# Substitutions in a nanobody against a DUF2778 domain-containing protein

The target was a DUF2778 domain-containing protein from Pseudomonadota.

Target sequence: MPWTYTRTTGTLSDPDGNIVARNGYSGAGNGRNNPAMENIQNVGPIPRGSYRIGNARHSVRTGAVSMDLTPEVGTATFGRSAFMIHGDNQDHTASTGCVILGRPVREQINRSADRGLIVQ

Starting nanobody, numbered sequentially: EVQLLESGGGEVQPGGSLRLSCAASGFTISDYLMSWYRQAPGKQREWVSTILSESQIAYAESVKGRFTISRDNAKNTLYLQMSSLRAEDTAVYYCATIPAKEISSLTGKIRQYWGQGTLVTVKP

Here is the predicted structure of the unmutated complex.
Amino acid sequence: MPWTYTRTTGTLSDPDGNIVARNGYSGAGNGRNNPAMENIQNVGPIPRGSYRIGNARHSVRTGAVSMDLTPEVGTATFGRSAFMIHGDNQDHTASTGCVILGRPVREQINRSADRGLIVQ
Amino acid sequence: EVQLLESGGGEVQPGGSLRLSCAASGFTISDYLMSWYRQAPGKQREWVSTILSESQIAYAESVKGRFTISRDNAKNTLYLQMSSLRAEDTAVYYCATIPAKEISSLTGKIRQYWGQGTLVTVKP
């Protein structure tokens, strides 16, 4: 069962449908949480579709518990790539298209056997 | 120095058309994200449309199908072709840009540059 991220509200639901985060974001500036800009590189949110959640790793750029998002067949990415779930920065400007979630939520995802993500 | 100068605003009847222009200087518009915003009296400024490339164009739902953003790189000018205008489109329209290299930084702040605005009035 997949996790579900809703771009307009910044909410994440677990595979059972429970809302586990309400403060996520994806995208920069006026692309932040704006699905109408999903095709705009480095500004728009992660495009709608299905993704596989990779194993957590430490990234020098994005920090602890960073997880790659690989588009599934059929997900339109508009030529955009390198999507991830990772943590925030102190200015809340950590995304140019990655999904930003708090550390407890990222650790919950990493402990799960469910590695599908639906972005809507 | 980045400068954006809007023009083409004016009064128009409902259902009418206007083309707004934004003459840019101090940078090459083809390298940068260009946007239109608008602000109606007493309202917050709202996003209208963005162009990054000919294949990366986006519109707010309220204007999709009625407005067309474009640019003429030879004239270094951004356009907004507005048609089927409605009273709720009355606003000051602003051209804006974000330097591409600032938005490619995962930890950088986004600095947006603005024009002075041009007033569009759609008569009731």

All structures and binding changes described here were computational predictions, not laboratory observations.

## Candidate 1: leucine 33 to valine, threonine 107 to isoleucine, glycine 108 to aspartate

With these three substitutions, binding was predicted to deteriorate versus the starting nanobody, the first baseline. In the binder's CDR1 loop, Leu33 had rested against target Val43. In CDR3, Thr107 had grazed target Asn89 and Thr93, and Gly108 had grazed Thr93. The candidate could not be placed reliably on the target, so its contacts were unknown and no single substitution could be blamed.

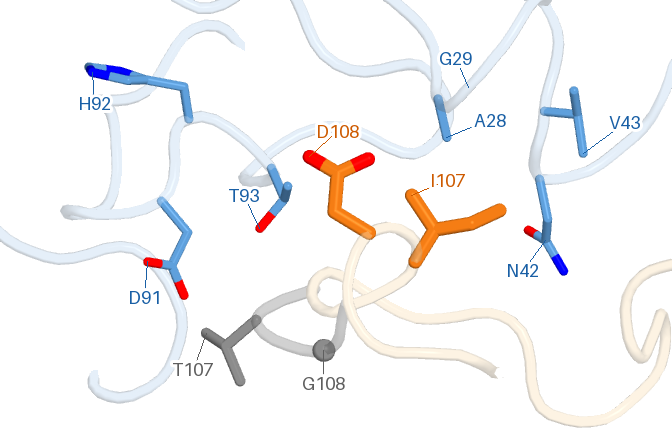
Glycine 108 to aspartate and threonine 107 to isoleucine on the earlier pose, with old side chains gray, new ones orange and target residues, including Asp91 and Thr93, blue. Here and below, any dashes link polar atoms that lie close in one sampled model; the text counts only contacts that most of the models share.

## Candidate 2: leucine 52 to lysine

The predicted outcome of leucine 52 to lysine was a large loss of binding. This CDR2 leucine had lain against target Ile40 and Gln41, and with lysine no dependable binding arrangement emerged. A charged group is costly to pull out of water, which probably made it a poor neighbour for the nonpolar Ile40.

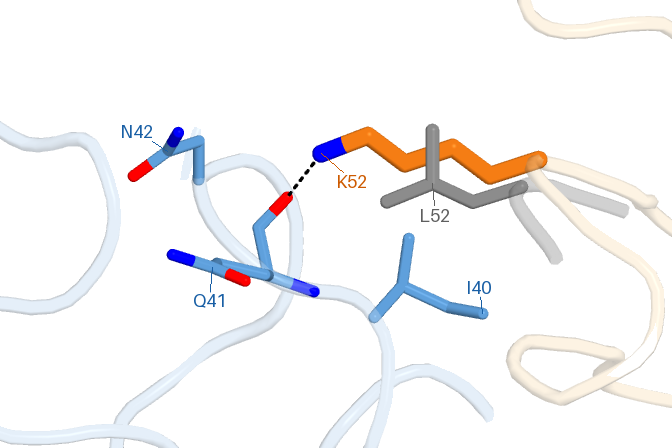
Leucine 52 to lysine, beside target Ile40, Gln41 and Asn42.

## Candidate 3: alanine 58 to phenylalanine, serine 104 to asparagine, isoleucine 110 to tyrosine

These substitutions in the binder were expected to lower affinity sharply. Ala58 had nestled against target Met37 and Ile40, Ser104 had brushed target Asn42, and Ile110 had leaned on target Ala28. The new complex was uncertain. A phenyl ring may have overfilled the space around alanine's methyl group, but that substitution was not tested alone.

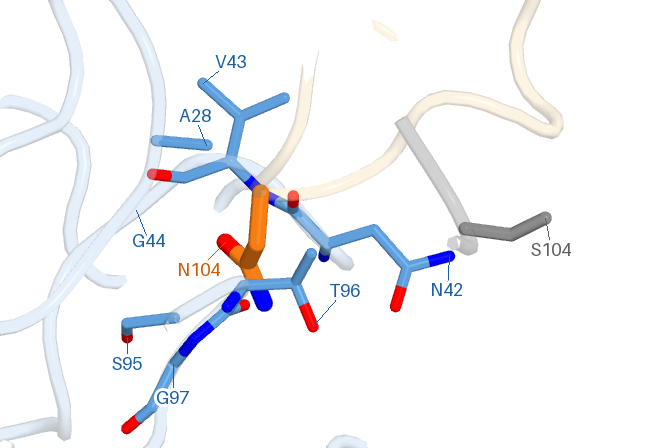
Serine 104 to asparagine on the earlier pose, near target Asn42, Val43 and Thr96.

## Candidate 4: tyrosine 59 to valine, isoleucine 103 to asparagine, serine 105 to lysine

This combination greatly weakened predicted affinity. Ile103 in CDR3 had made a nonpolar contact with target Val43, while Tyr59 and Ser105 had only skimmed target Ala36 and Thr96, respectively. Offering a polar amide to Val43 was one plausible cause, although there was no trustworthy structure to check it against.

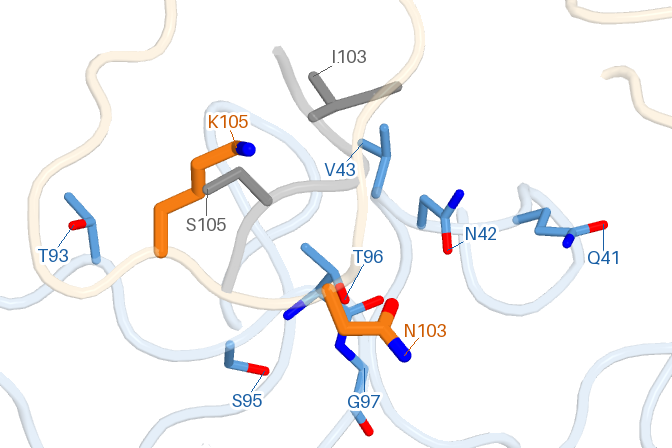
Isoleucine 103 to asparagine and serine 105 to lysine on the earlier pose, near target Asn42, Val43 and Thr96.

## Candidate 5: isoleucine 110 to phenylalanine

On changing isoleucine 110 to phenylalanine, modelled binding improved over the baseline. Both side chains sat against target Ala28, so this CDR3 position kept its partner. The broad, flat ring may have covered the small alanine and its surroundings more fully than a branched chain could. This candidate became the baseline.

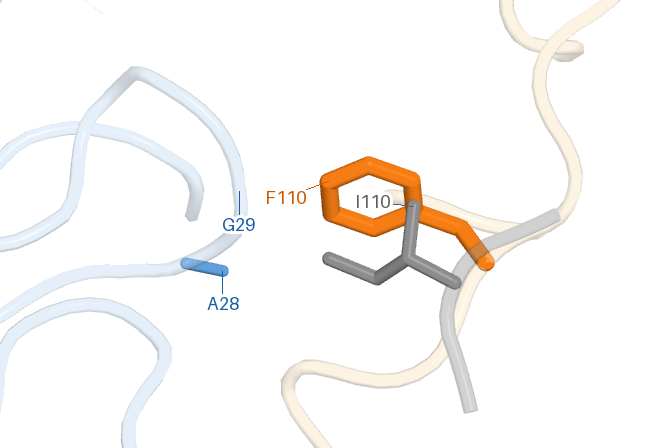
Isoleucine 110 to phenylalanine, beside target Ala28 and Gly29.

## Candidate 6: glycine 108 to leucine

The computed result of glycine 108 to leucine was a large loss of binding. In the new baseline, the backbone of Gly108 formed a hydrogen bond with the backbone of target Thr93. With leucine, the binder's placement became unreliable. Glycine allows close approaches and backbone angles that other residues resist, and this bond may have depended on either.

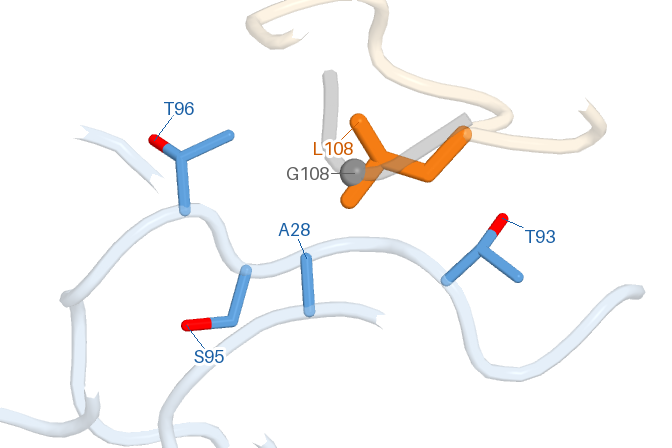
Glycine 108 to leucine, with target Ala28, Thr93, Ser95 and Thr96.

## Candidate 7: isoleucine 57 to tryptophan

Isoleucine 57 to tryptophan in the binder was expected to reduce affinity greatly. Ile57 in CDR2 had hydrogen-bonded to target Asn39 through its backbone, which tryptophan could in principle also do. Yet no convincing complex emerged, and the contacts did not explain the loss.

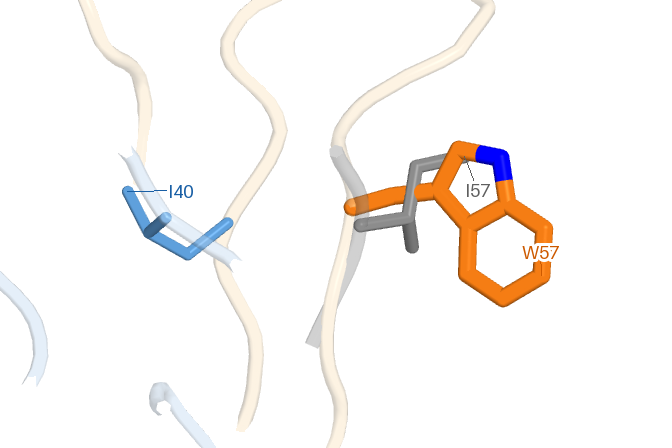
Isoleucine 57 to tryptophan, near target Ile40.

## Candidate 8: lysine 109 to phenylalanine

Lysine 109 to phenylalanine weakened predicted affinity. The CDR3 lysine had formed a salt bridge with target Asp91, whereas phenylalanine made only glancing contact with target Thr93. The likely cost was the loss of a charge pair, with little packing gained in return.

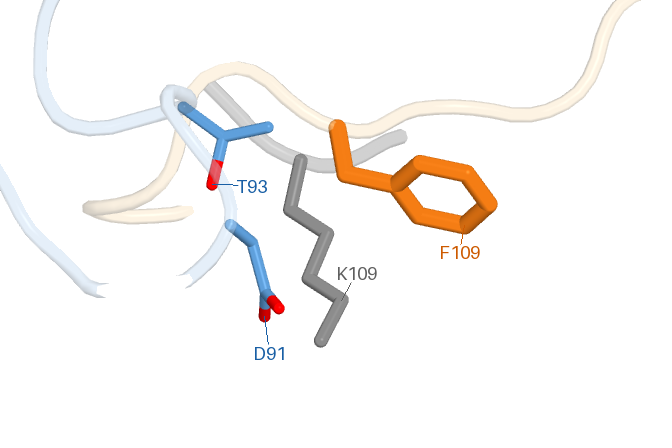
Lysine 109 to phenylalanine, with target Asp91 and Thr93.

## Candidate 9: threonine 50 to serine, leucine 52 to threonine, glutamine 56 to serine

With these CDR2 substitutions, computed binding fell far below the baseline. Thr50 had pressed against target Met37, Leu52 had met target Ile40, and Gln56 had hydrogen-bonded to the backbone of target Asn39. All three replacements were smaller and may have fallen short of those partners, but the new contacts could not be established or the effects separated.

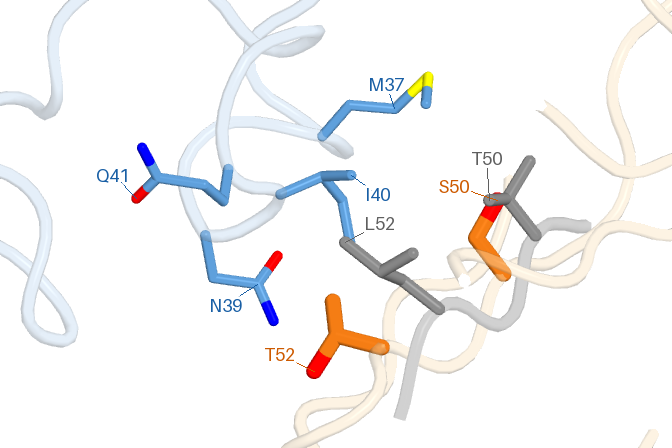
Leucine 52 to threonine and threonine 50 to serine, with target Met37, Asn39, Ile40 and Gln41.

## Candidate 10: glutamine 56 to tyrosine, leucine 106 to asparagine, glycine 108 to threonine

The predicted outcome of this set was a steep loss of binding. It put at risk the hydrogen bonds from Gln56 to target Asn39 and from Gly108 to target Thr93, as well as the contact of Leu106 with target Arg61. No clear binding mode remained. Given candidate 6, losing the glycine might have been enough, though the other substitutions could have contributed.

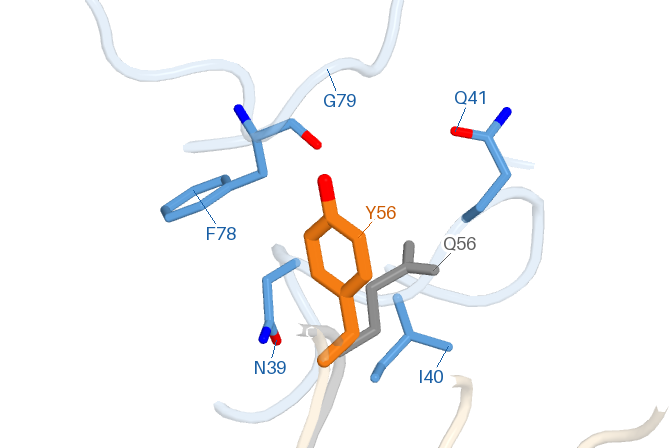
Glutamine 56 to tyrosine on the earlier pose, near target Asn39, Ile40 and Gln41.

## Candidate 11: leucine 106 to aspartate

Leucine 106 to aspartate in the binder was expected to lower affinity severely. Leucine had lain against target Arg61, and although aspartate can pair with arginine, no reliable complex supported such a bridge. The shorter, charged side chain may have lacked the nonpolar bulk that steadied this part of CDR3.

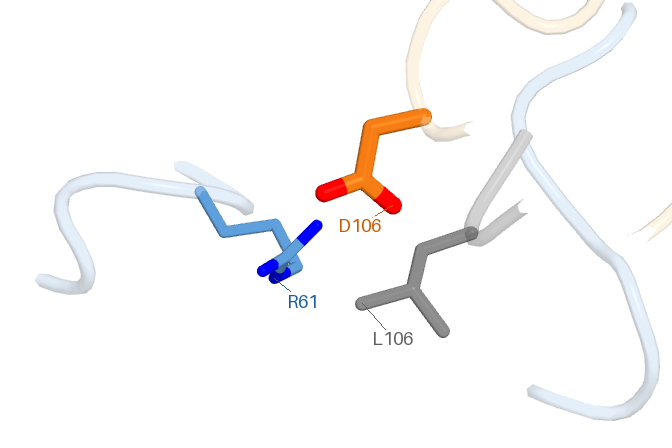
Leucine 106 to aspartate on the earlier pose, beside target Arg61.

## Candidate 12: isoleucine 57 to proline

Isoleucine 57 to proline greatly weakened modelled affinity and left the binder's position in doubt. Proline lacks a backbone amide hydrogen and restricts the chain's shape, so it may have disrupted the backbone bond to target Asn39. Since tryptophan also fared badly, isoleucine perhaps helped hold this stretch in register.

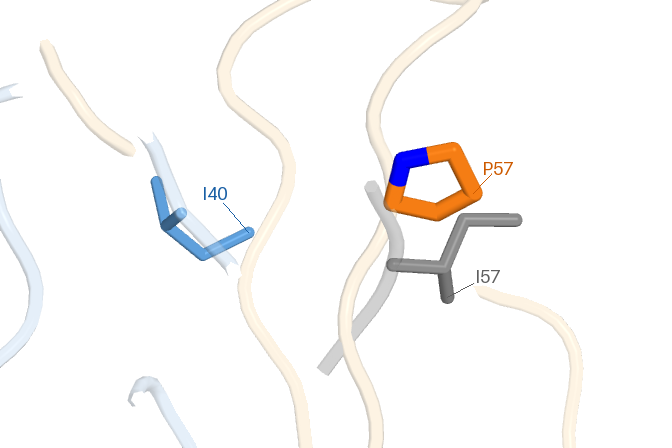
Isoleucine 57 to proline, near target Ile40.

## Candidate 13: leucine 52 to tryptophan, glycine 108 to serine, lysine 109 to histidine

With these substitutions, binding was predicted to deteriorate sharply versus the baseline. The original residues had supplied packing against target Ile40, the backbone bond to target Thr93 and the salt bridge to target Asp91, respectively. The new interface could not be defined. Added bulk, lost flexibility and histidine's mostly neutral ring could each have mattered.

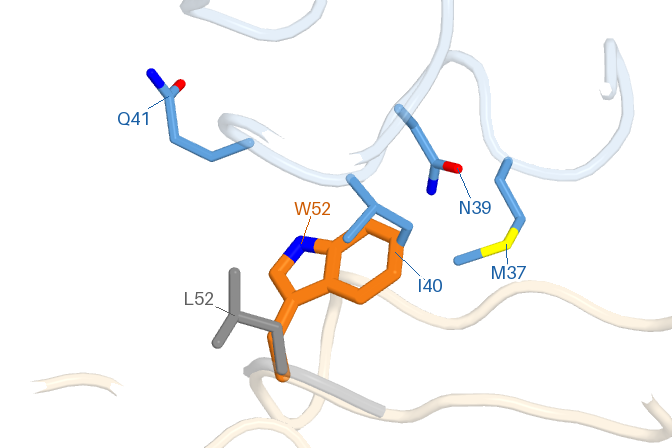
Leucine 52 to tryptophan on the earlier pose, with target Met37, Asn39, Ile40 and Gln41.

## Candidate 14: methionine 34 to serine, alanine 100 to leucine, serine 105 to glycine

The computed outcome of this trio was a gain in binding. Binder positions 34 in CDR1 and 100 in CDR3 had no lasting target contact before or after. Ser105 had lightly touched target Asn42 and Thr96, whereas Gly105 formed a backbone hydrogen bond to Thr96. Meanwhile, binder Leu106 lost its contact with target Arg61, suggesting that this contact was dispensable.

Glycine may have let the loop settle closer, but the other two substitutions could have shaped it indirectly. All three joined Phe110 in the new baseline.

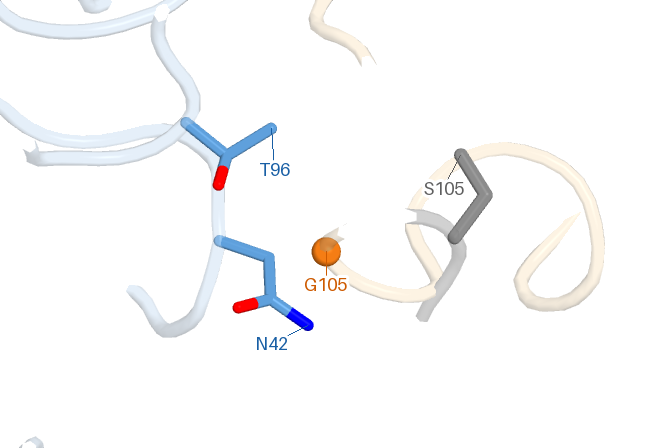
Serine 105 to glycine, with target Asn42 and Thr96.

## Candidate 15: leucine 52 to tryptophan

On its own, leucine 52 to tryptophan was expected to cut affinity heavily. Leucine had fitted against target Ile40 and Gln41, while tryptophan gave no credible complex. Together with the lysine result, this suggested that the site needed moderate size as well as nonpolar character.

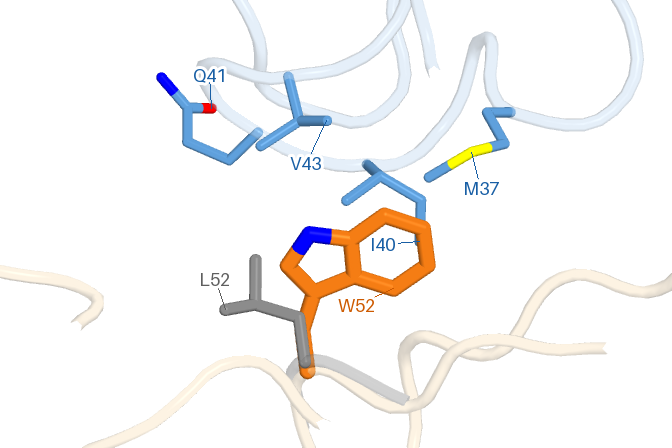
Leucine 52 to tryptophan on the earlier pose, with target Met37, Ile40, Gln41 and Val43.

## Candidate 16: glycine 108 to lysine

Glycine 108 to lysine strongly weakened predicted affinity. The backbone bond to target Thr93 disappeared, and lysine found no steady partner. The binder also lost the backbone bonds from Ile103 to target Asn42 and from Gly105 to target Thr96, along with the contact of Trp47 with target Asn30. Binder Leu33 gained a contact with target Val43, evidently too little to compensate. A side chain at 108 seemed to disturb the seating of much of CDR3.

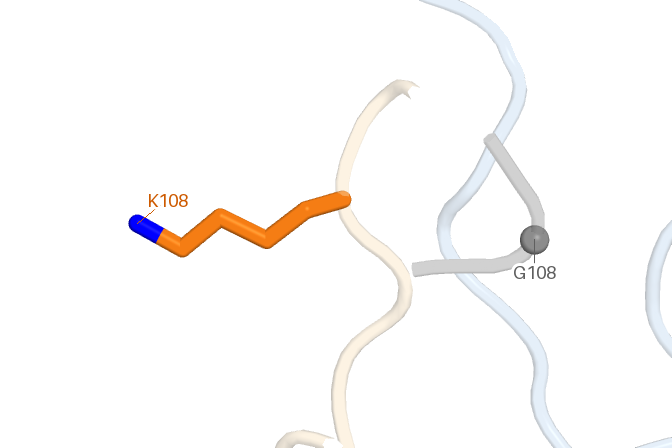
Glycine 108 to lysine, with the earlier binder laid onto the new pose.

## Candidate 17: phenylalanine 110 to isoleucine

On returning phenylalanine 110 to isoleucine, modelled binding deteriorated greatly versus the baseline. The ring had covered target Ala28 and Gly29, but isoleucine reached only Ala28. Binder Ile103 lost its backbone bond to target Asn42, although Leu106 regained target Arg61. The reversal supported the idea that the ring covered more surface and helped position CDR3.

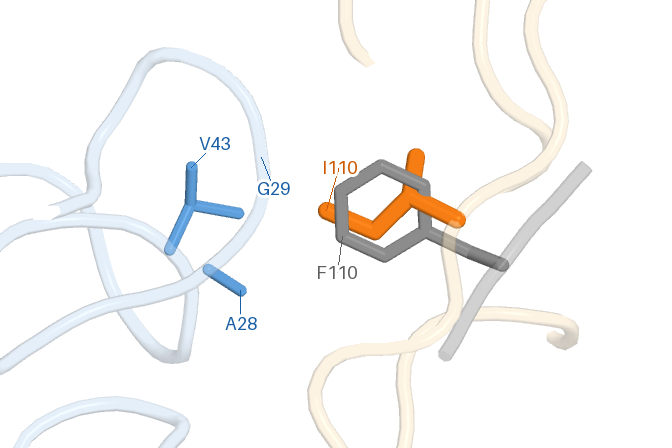
Phenylalanine 110 to isoleucine, with target Ala28, Gly29 and Val43.

## What the predictions favored

Candidate 14 was the best design, with far better predicted binding than the start and a moderately confident modelled interface. It carried methionine 34 to serine, alanine 100 to leucine, serine 105 to glycine and isoleucine 110 to phenylalanine.

Final sequence: EVQLLESGGGEVQPGGSLRLSCAASGFTISDYLSSWYRQAPGKQREWVSTILSESQIAYAESVKGRFTISRDNAKNTLYLQMSSLRAEDTAVYYCATIPLKEISGLTGKFRQYWGQGTLVTVKP

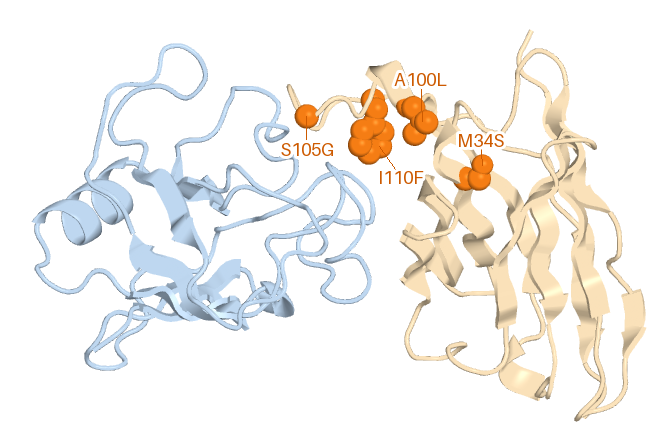
The final complex, with the target pale blue, the binder pale orange and side chains that differ from the start as orange spheres.

Against this surface of target loops, the predictions favored a CDR3 that bonded through its backbone: Ile103 to target Asn42, Gly105 to Thr96 and Gly108 to Thr93. They also favored a positive charge at binder position 109 for target Asp91, phenylalanine at 110 over target Ala28 and Gly29, and probably a nonpolar residue at 103 against target Val43.

In CDR2, they favored the original compact fit. Thr50, Leu52 and Ala58 covered target Met37, Ile40 and Gln41, while Gln56 and Ile57 hydrogen-bonded to target Asn39. The framework aromatics Tyr37 and Trp47, never varied, both met target Asn30, with Trp47 extending across Asn34, Ala36 and Met37.

The substitutions to avoid, by these predictions, were replacing the glycine at binder position 108, putting charge or great bulk at 52, placing tryptophan or proline at 57, introducing aspartate at 106, and removing the charge at 109 or the ring at 110.